# Fitting an antibody to a bacterial SCP2 domain

A surface that mixes charged, polar and nonpolar groups poses a chemical problem: every polar group a binder covers gives up water and needs a replacement partner, while the nonpolar parts need a close fit. The helices and loops of a bacterial SCP2 domain-containing protein presented this problem to an antibody Fv. All structures and binding effects described here were computed, not measured.

Target sequence: MADQLVYLSAEWRDEAEKRLKAELEPEKMKRITSSMSNIYTQCPDGKDRYLFFGFRDGRLETLSVGEGEPPEAEFRITGAYDTFARISRAELGSQRALMTGKLKLKGNMVKALKLASIADRLNKVLSTIPASY

Starting Fv: VH: QVQLVQSGAEVKKPGASVKVSCKASGYTFTDDVSHWVRQAPGQGLEWMGYIDPDDGNTKYNEKFRGKATMTSDTSASTAYMELSSLRSDDTAVYYCARTGDRDMSLPYWGQGTTVTVSS VL: DIVMTQSPSTLSASVGDRVTITCKASQDVVDYLAWYQQKPGKAPKLLISDASTLQSGVPSRFSGSGSGTEFTLTISSLQPDDFATYFCQQILLLPLTFGQGTKLEIK

Structure prediction before any mutation:
Amino acid sequence: MADQLVYLSAEWRDEAEKRLKAELEPEKMKRITSSMSNIYTQCPDGKDRYLFFGFRDGRLETLSVGEGEPPEAEFRITGAYDTFARISRAELGSQRALMTGKLKLKGNMVKALKLASIADRLNKVLSTIPASY
Amino acid sequence: QVQLVQSGAEVKKPGASVKVSCKASGYTFTDDVSHWVRQAPGQGLEWMGYIDPDDGNTKYNEKFRGKATMTSDTSASTAYMELSSLRSDDTAVYYCARTGDRDMSLPYWGQGTTVTVSS
Amino acid sequence: DIVMTQSPSTLSASVGDRVTITCKASQDVVDYLAWYQQKPGKAPKLLISDASTLQSGVPSRFSGSGSGTEFTLTISSLQPDDFATYFCQQILLLPLTFGQGTKLEIK
Repeated sequence: MADQLVYLSAEWRDEAEKRLKAELEPEKMKRITSSMSNIYTQCPDGKDRYLFFGFRDGRLETLSVGEGEPPEAEFRITGAYDTFARISRAELGSQRALMTGKLKLKGNMVKALKLASIADRLNKVLSTIPASY
Repeated sequence: QVQLVQSGAEVKKPGASVKVSCKASGYTFTDDVSHWVRQAPGQGLEWMGYIDPDDGNTKYNEKFRGKATMTSDTSASTAYMELSSLRSDDTAVYYCARTGDRDMSLPYWGQGTTVTVSS
Repeated sequence: DIVMTQSPSTLSASVGDRVTITCKASQDVVDYLAWYQQKPGKAPKLLISDASTLQSGVPSRFSGSGSGTEFTLTISSLQPDDFATYFCQQILLLPLTFGQGTKLEIK
């Protein structure tokens, strides 16, 4: 088996940042300037965690993982660890997850749904990381 | 393969109720939502709503709120839709359908259940 | 609710023709649009999702294009098996809504 990075570990975060900066094209990201905090509940170790993305002009500016209070973001998205893991593996679409209530959003829902293709591009890149969930 | 098999045709009088079933196989029933779509004779398609069998969450098209009740039985891998206080304009084919994993499009459909309401 | 309007309502064409069906949304749905084929007495069949993504098992003569508010389904060389009614559907917002349908008749 190839070595796998633990999902949401510091090592996973470093690899995710590297791949996202290398592979996301600003135009295909609609040159967004926006931010998103993903808040994970029901994590395997029992601790809530967050994953934060900050974009400027379609380029990843900030990627952070942590516990406790997430950074302030335009979109705050809360969901179970398993739901986010399926999305990060590109096994579940962001639009479907929001529409069916598997993810809870604080922020403009219509804007978030219209940007779901951007989230799908991001998660396609993340799905290439060899990771354990 | 994914299969959705619906209960048979029903003939009802006005004022009665009917419960249509949709038995799923070929996937884990709780991994996806079950949609219901109506088609009146000679008419187009109308989305009625969905039920998520994982937690029982439902969303209804407001046109059908109070008319339709969607439930599921996870032990039987079966979704149900009950129509109450039937009128002649409830005569239609009722389909169950399921989404794929990516979006809200409907790649999988049951064969349809014809409900006829006549006096 | 997002209103989906198809044109034409009925289309007559010959085997081998290139045919085009148009779908207009009352508001921007980006690329959240699906196309379905329905034959008499049968359930609809998904042909295209995300405006242009052809579903597995669907013949390559079918294609979809467009974004925003205007979308097109094209059959590049009409076959006898393509006699059916076609529906577009927006899949961005609840309630999900369908166009009124286009009946394709083969001469």

Antibody residues are labelled HC (heavy chain) or LC (light chain) and numbered sequentially along each chain. Every candidate was made from, and compared with, the parent sequence, meaning the best design up to that point.

## CDR-L3 and CDR-H3

The first candidate carried LC L93Y in CDR-L3. The starting Fv could not be placed reliably on the target, so the leucine had no assignable contacts. Predicted binding stayed about the same, and the mutation was dropped. With the larger, aromatic side chain, the placement remained uncertain.

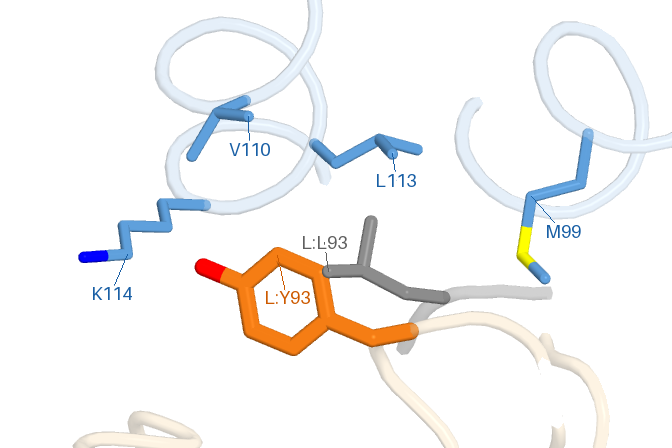
LC L93Y with target M99, V110, L113 and K114, showing the old side chain in gray, the new one in orange and target residues in blue. Dashes in these pictures mark polar contacts in a single prediction; the text follows the consensus of the predictions, so the two can differ.

HC D101V replaced a CDR-H3 aspartate, likewise without assignable contacts, with a small branched hydrocarbon. It was predicted to strengthen binding, and this candidate became the parent sequence. A defined complex emerged, in which the backbone of HC V101 hydrogen-bonded to the backbone of target G93. Since that bond used no side-chain atoms, valine probably helped indirectly, by restricting the loop or removing a charge that was costly to bury.

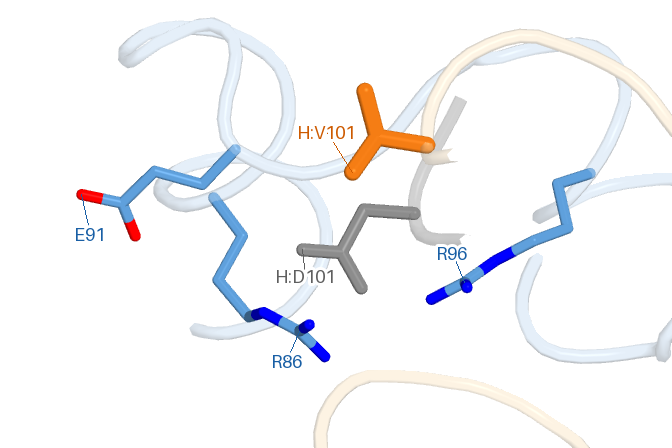
HC D101V with target R86, E91 and R96.

## The loops facing the target's helices

In CDR-H1, HC V33 rested against target T100, and the next candidate changed it to glutamate (HC V33E). The predicted effect was strongly positive, and the mutation was kept. Glutamate preserved the T100 contact and formed a salt bridge with target R96, which also gained a hydrogen bond from the HC V101 backbone. Supplying a polar partner for this arginine apparently outweighed the losses elsewhere: HC Y50 gave up a hydrogen bond to the target M99 backbone, and HC M104 lost its contacts with target Q95 and M99.

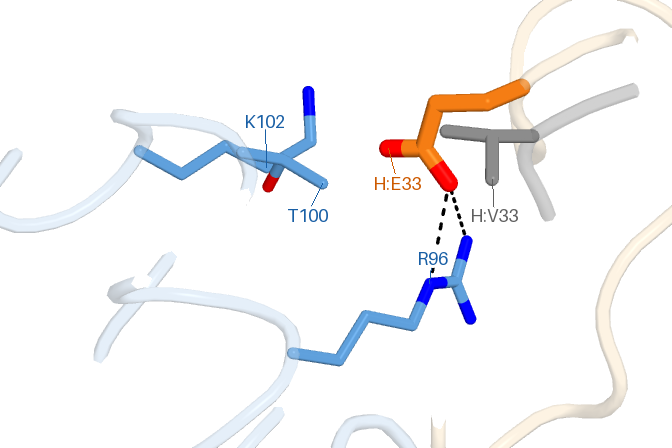
HC V33E with target R96, T100 and K102.

LC V30Q altered a CDR-L1 valine that lay against target K114. Expected affinity was essentially unchanged, so valine stayed. Glutamine maintained the packing and added a hydrogen bond to the backbone of target L113, but that bond may only have repaid the cost of ordering and desolvating a flexible side chain.

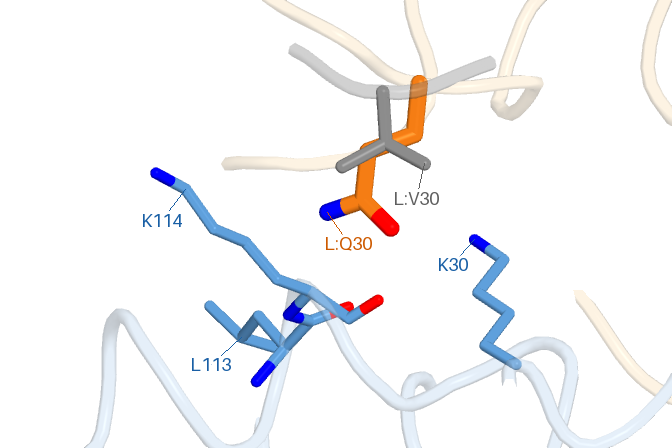
LC V30Q with target K30, L113 and K114.

HC D103G removed a CDR-H3 side chain at a position that only grazed target Q95 and R96. The predicted effect was neutral, and the parent sequence stood. Glycine remained marginally in touch with R96, while HC M104 lost its packing against target T100. The aspartate seemed to contribute little.

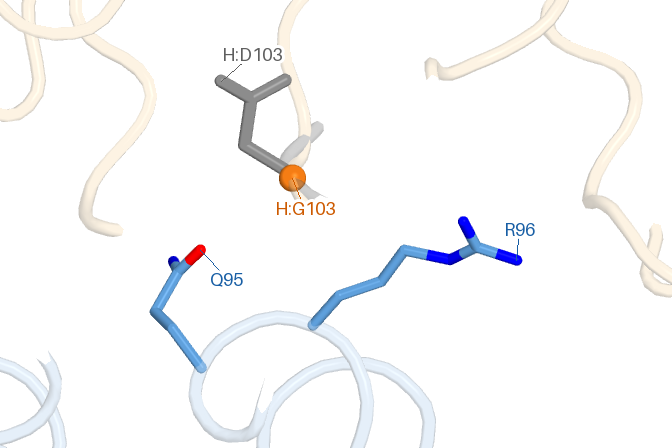
HC D103G with target Q95 and R96.

The next candidate combined HC M104D with LC L92F. The CDR-H3 methionine had packed against target R96 and T100, while the CDR-L3 leucine had touched target L113 and hydrogen-bonded through its backbone to target Q95. This candidate was expected to be a far weaker binder and was discarded. It no longer adopted a reliable position on the target. Burying a new charge or crowding the interface with a ring could each have been responsible, and the pairing left their effects unresolved.

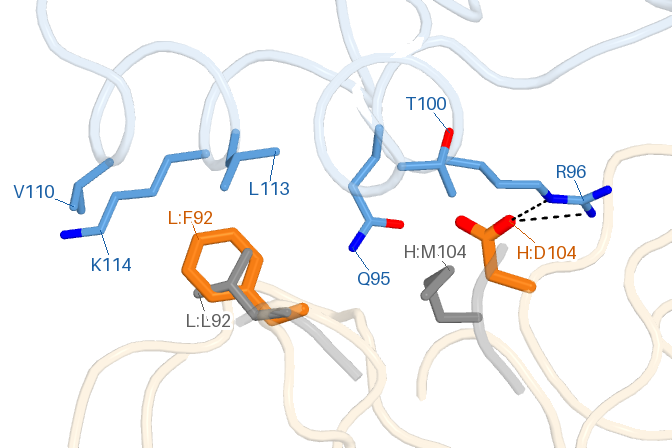
LC L92F and HC M104D with target Q95, R96, T100, V110, L113 and K114.

## The heavy chain at target K102 and R96

HC D52 in CDR-H2 formed a salt bridge with target K102, and HC D52E lengthened it by a methylene group. The mutation was predicted to weaken binding and was not retained. The salt bridge survived, and LC Y32 even gained packing against target L113, so the contacts did not explain the result. Possibly the longer side chain reached the lysine only with strain.

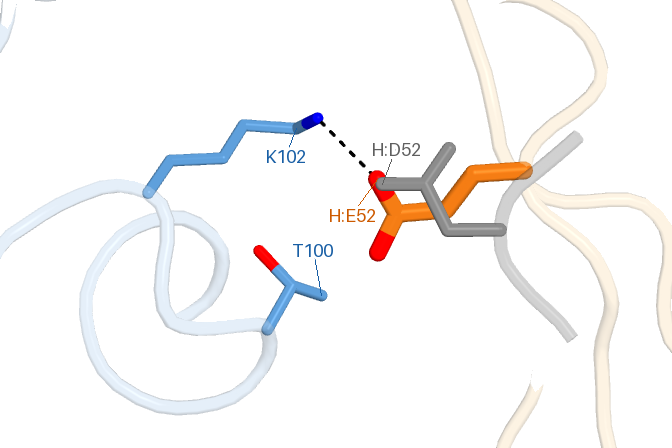
HC D52E with target T100 and K102.

HC D32Y and HC E33Q together neutralized neighbouring CDR-H1 acids. Both had formed salt bridges with target R96, and the glutamate had also touched target T100. The pair was expected to enhance affinity and entered the parent sequence. Tyrosine packed against R96, while glutamine hydrogen-bonded to it and kept the T100 contact. HC Y50 and HC M104 also recovered their contacts with target M99. Packing and neutral hydrogen bonding could apparently serve the arginine in place of charge pairing, perhaps at a lower desolvation cost, although neither mutation could be credited alone.

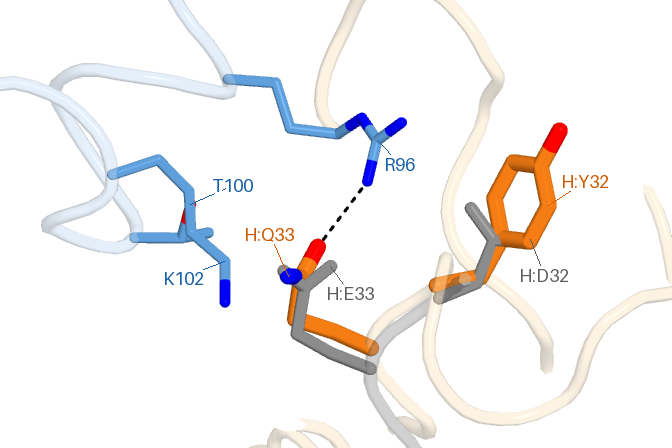
HC D32Y and HC E33Q with target R96, T100 and K102.

## Around target G93 and Q95

HC R102K exchanged one positive side chain for another where CDR-H3 lay against target G93. No appreciable change in binding was predicted, and arginine remained. Lysine made the same contact, suggesting that either long side chain could cover the glycine in this parent sequence.

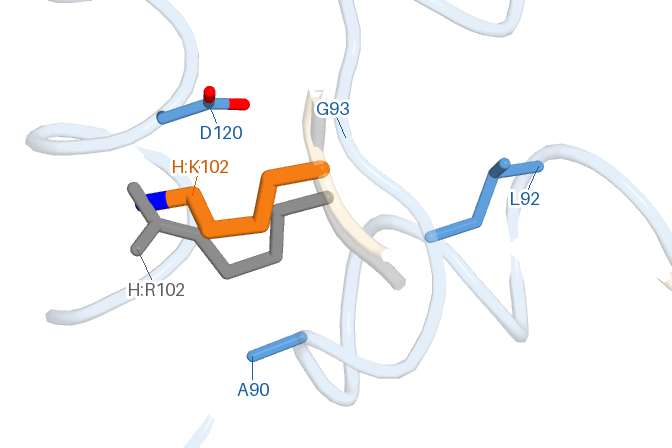
HC R102K with target A90, L92, G93 and D120.

LC I91V shortened a CDR-L3 residue whose backbone hydrogen-bonded to target Q95. The candidate was expected to be a stronger binder and became the parent sequence. The backbone bond persisted, and the differences lay elsewhere. HC D55 gained a salt bridge with target K102, while HC Y32, HC Y50 and HC M104 lost packing against target R96, T100 and M99, respectively. The smaller side chain may have let the loops settle differently.

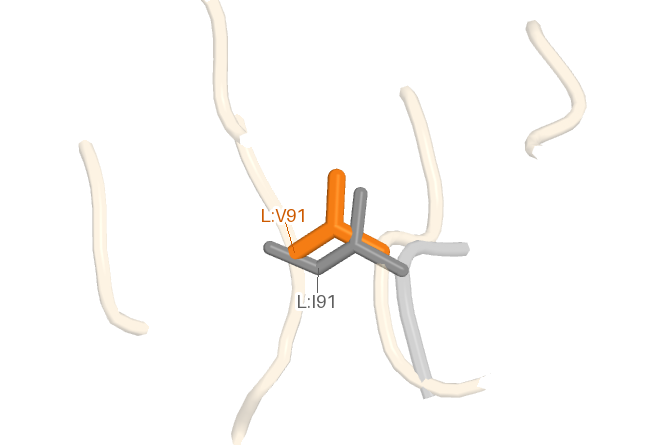
LC I91V, with no target residue near enough to be drawn.

At the same position, LC V91T replaced a methyl group with a hydroxyl, in a residue that met target Q95 through its backbone. This was expected to reduce affinity, so valine was retained. The backbone bond again held. HC Y32, HC Y50 and HC R102 gained packing, but LC Y32 lost its packing against target S117. Taken together, isoleucine, valine and threonine suggested a preference for a side chain both compact and nonpolar.

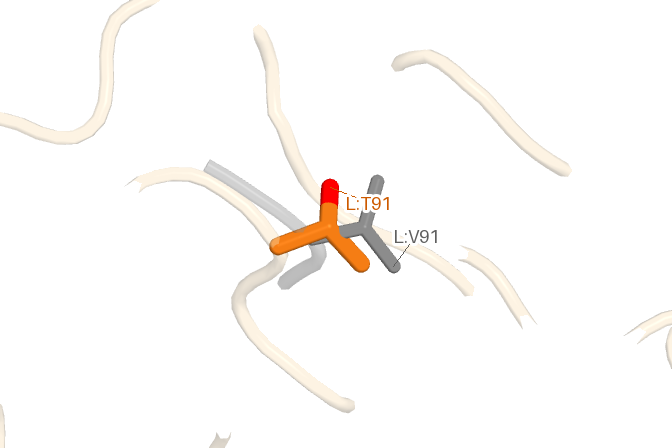
LC V91T, with no target residue within drawing range.

## The heavy-chain loops and neighbouring CDR-L3

HC S34M enlarged a CDR-H1 serine that had no persistent contact with the target. Predicted affinity hardly moved, and the mutation was set aside. HC Y32 regained packing against target R96, but methionine itself found no lasting partner on the target, which probably explained the indifference.

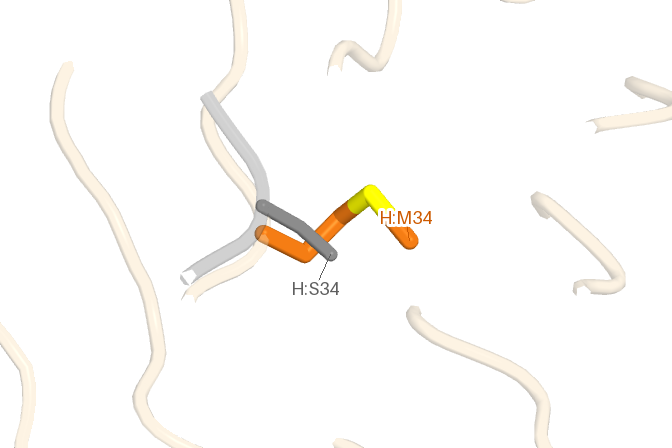
HC S34M, with no target residue close enough to show.

HC R102T was then paired with LC L92V. In this parent sequence the arginine formed a salt bridge with target D120, and the leucine still engaged target Q95 and L113. The predicted effect was negative, and neither mutation was kept. Threonine lay against target G93 without the salt bridge, while valine only brushed target Q95, M99 and L113. LC Y32 also lost packing against target S117, although several HC residues gained packing. Both replacements plausibly lacked reach, but their contributions could not be separated.

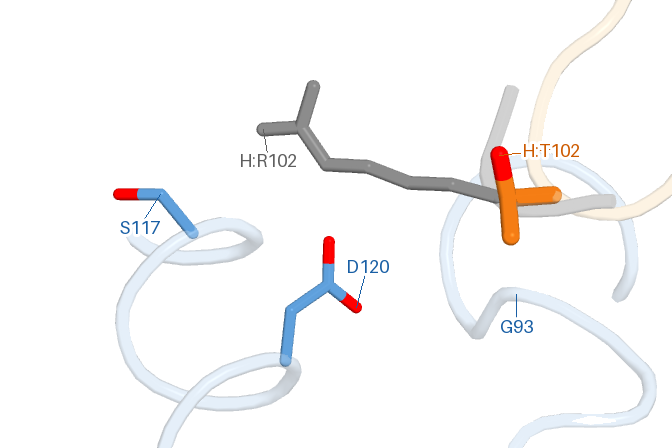
HC R102T with target G93, S117 and D120.

HC N57L changed a CDR-H2 asparagine that lightly touched target T100. The candidate was expected to bind about as well as the parent sequence, which was retained. Leucine made no sustained contact, suggesting that this peripheral position offered little for a nonpolar group to cover.

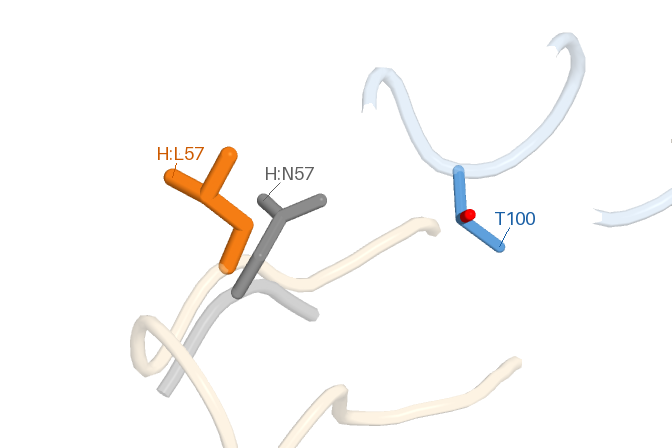
HC N57L with target T100.

HC Y32L replaced the CDR-H1 tyrosine, which by then only skimmed target E91 and R96. It was predicted to weaken binding greatly and was rejected. Leucine still grazed R96, but HC D31 lost its packing against target R86 and its backbone hydrogen bond to R96, and HC V101 lost packing against E91. The ring may therefore have supported nearby residues, a role that its own sparse contacts concealed.

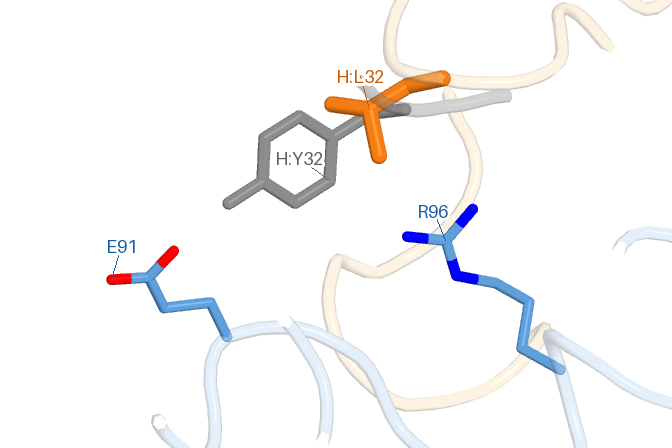
HC Y32L with target E91 and R96.

## The whole interface

The best design carried HC D32Y, HC V33Q (by way of glutamate), HC D101V and LC I91V. It was expected to be a far stronger binder than the starting Fv, and its interface was modelled with confidence.

Final Fv: VH: QVQLVQSGAEVKKPGASVKVSCKASGYTFTDYQSHWVRQAPGQGLEWMGYIDPDDGNTKYNEKFRGKATMTSDTSASTAYMELSSLRSDDTAVYYCARTGVRDMSLPYWGQGTTVTVSS VL: DIVMTQSPSTLSASVGDRVTITCKASQDVVDYLAWYQQKPGKAPKLLISDASTLQSGVPSRFSGSGSGTEFTLTISSLQPDDFATYFCQQVLLLPLTFGQGTKLEIK

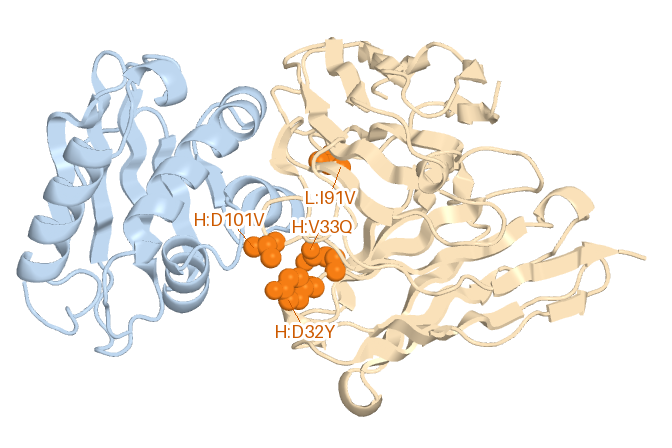
The final complex, with the target in pale blue, the Fv in pale orange and side chains that differ from the start as orange spheres.

The predictions favored a binder that surrounded target R96, using a hydrogen-bonding side chain at HC Q33, backbone bonds from HC D31, HC G100 and HC V101, and packing from HC T99 and HC M104. Charge pairing belonged at target K102, met by HC D52, HC D54 and HC D55, and at target D120, met by HC R102. Nonpolar LC V30, LC L92 and LC L94 covered target K114, L113 and M99, respectively, while the CDR-L3 backbone held target Q95 and LC Y32 engaged target Q95 and S117.

The preferred supporting side chains were an aromatic ring at HC 32 and compact valines at HC 101 and LC 91. The predictions argued against aspartate at HC 101, a longer acid at HC 52, threonine at LC 91 and especially leucine at HC 32. They also disfavored the paired mutations that replaced LC L92 along with either HC M104 or HC R102.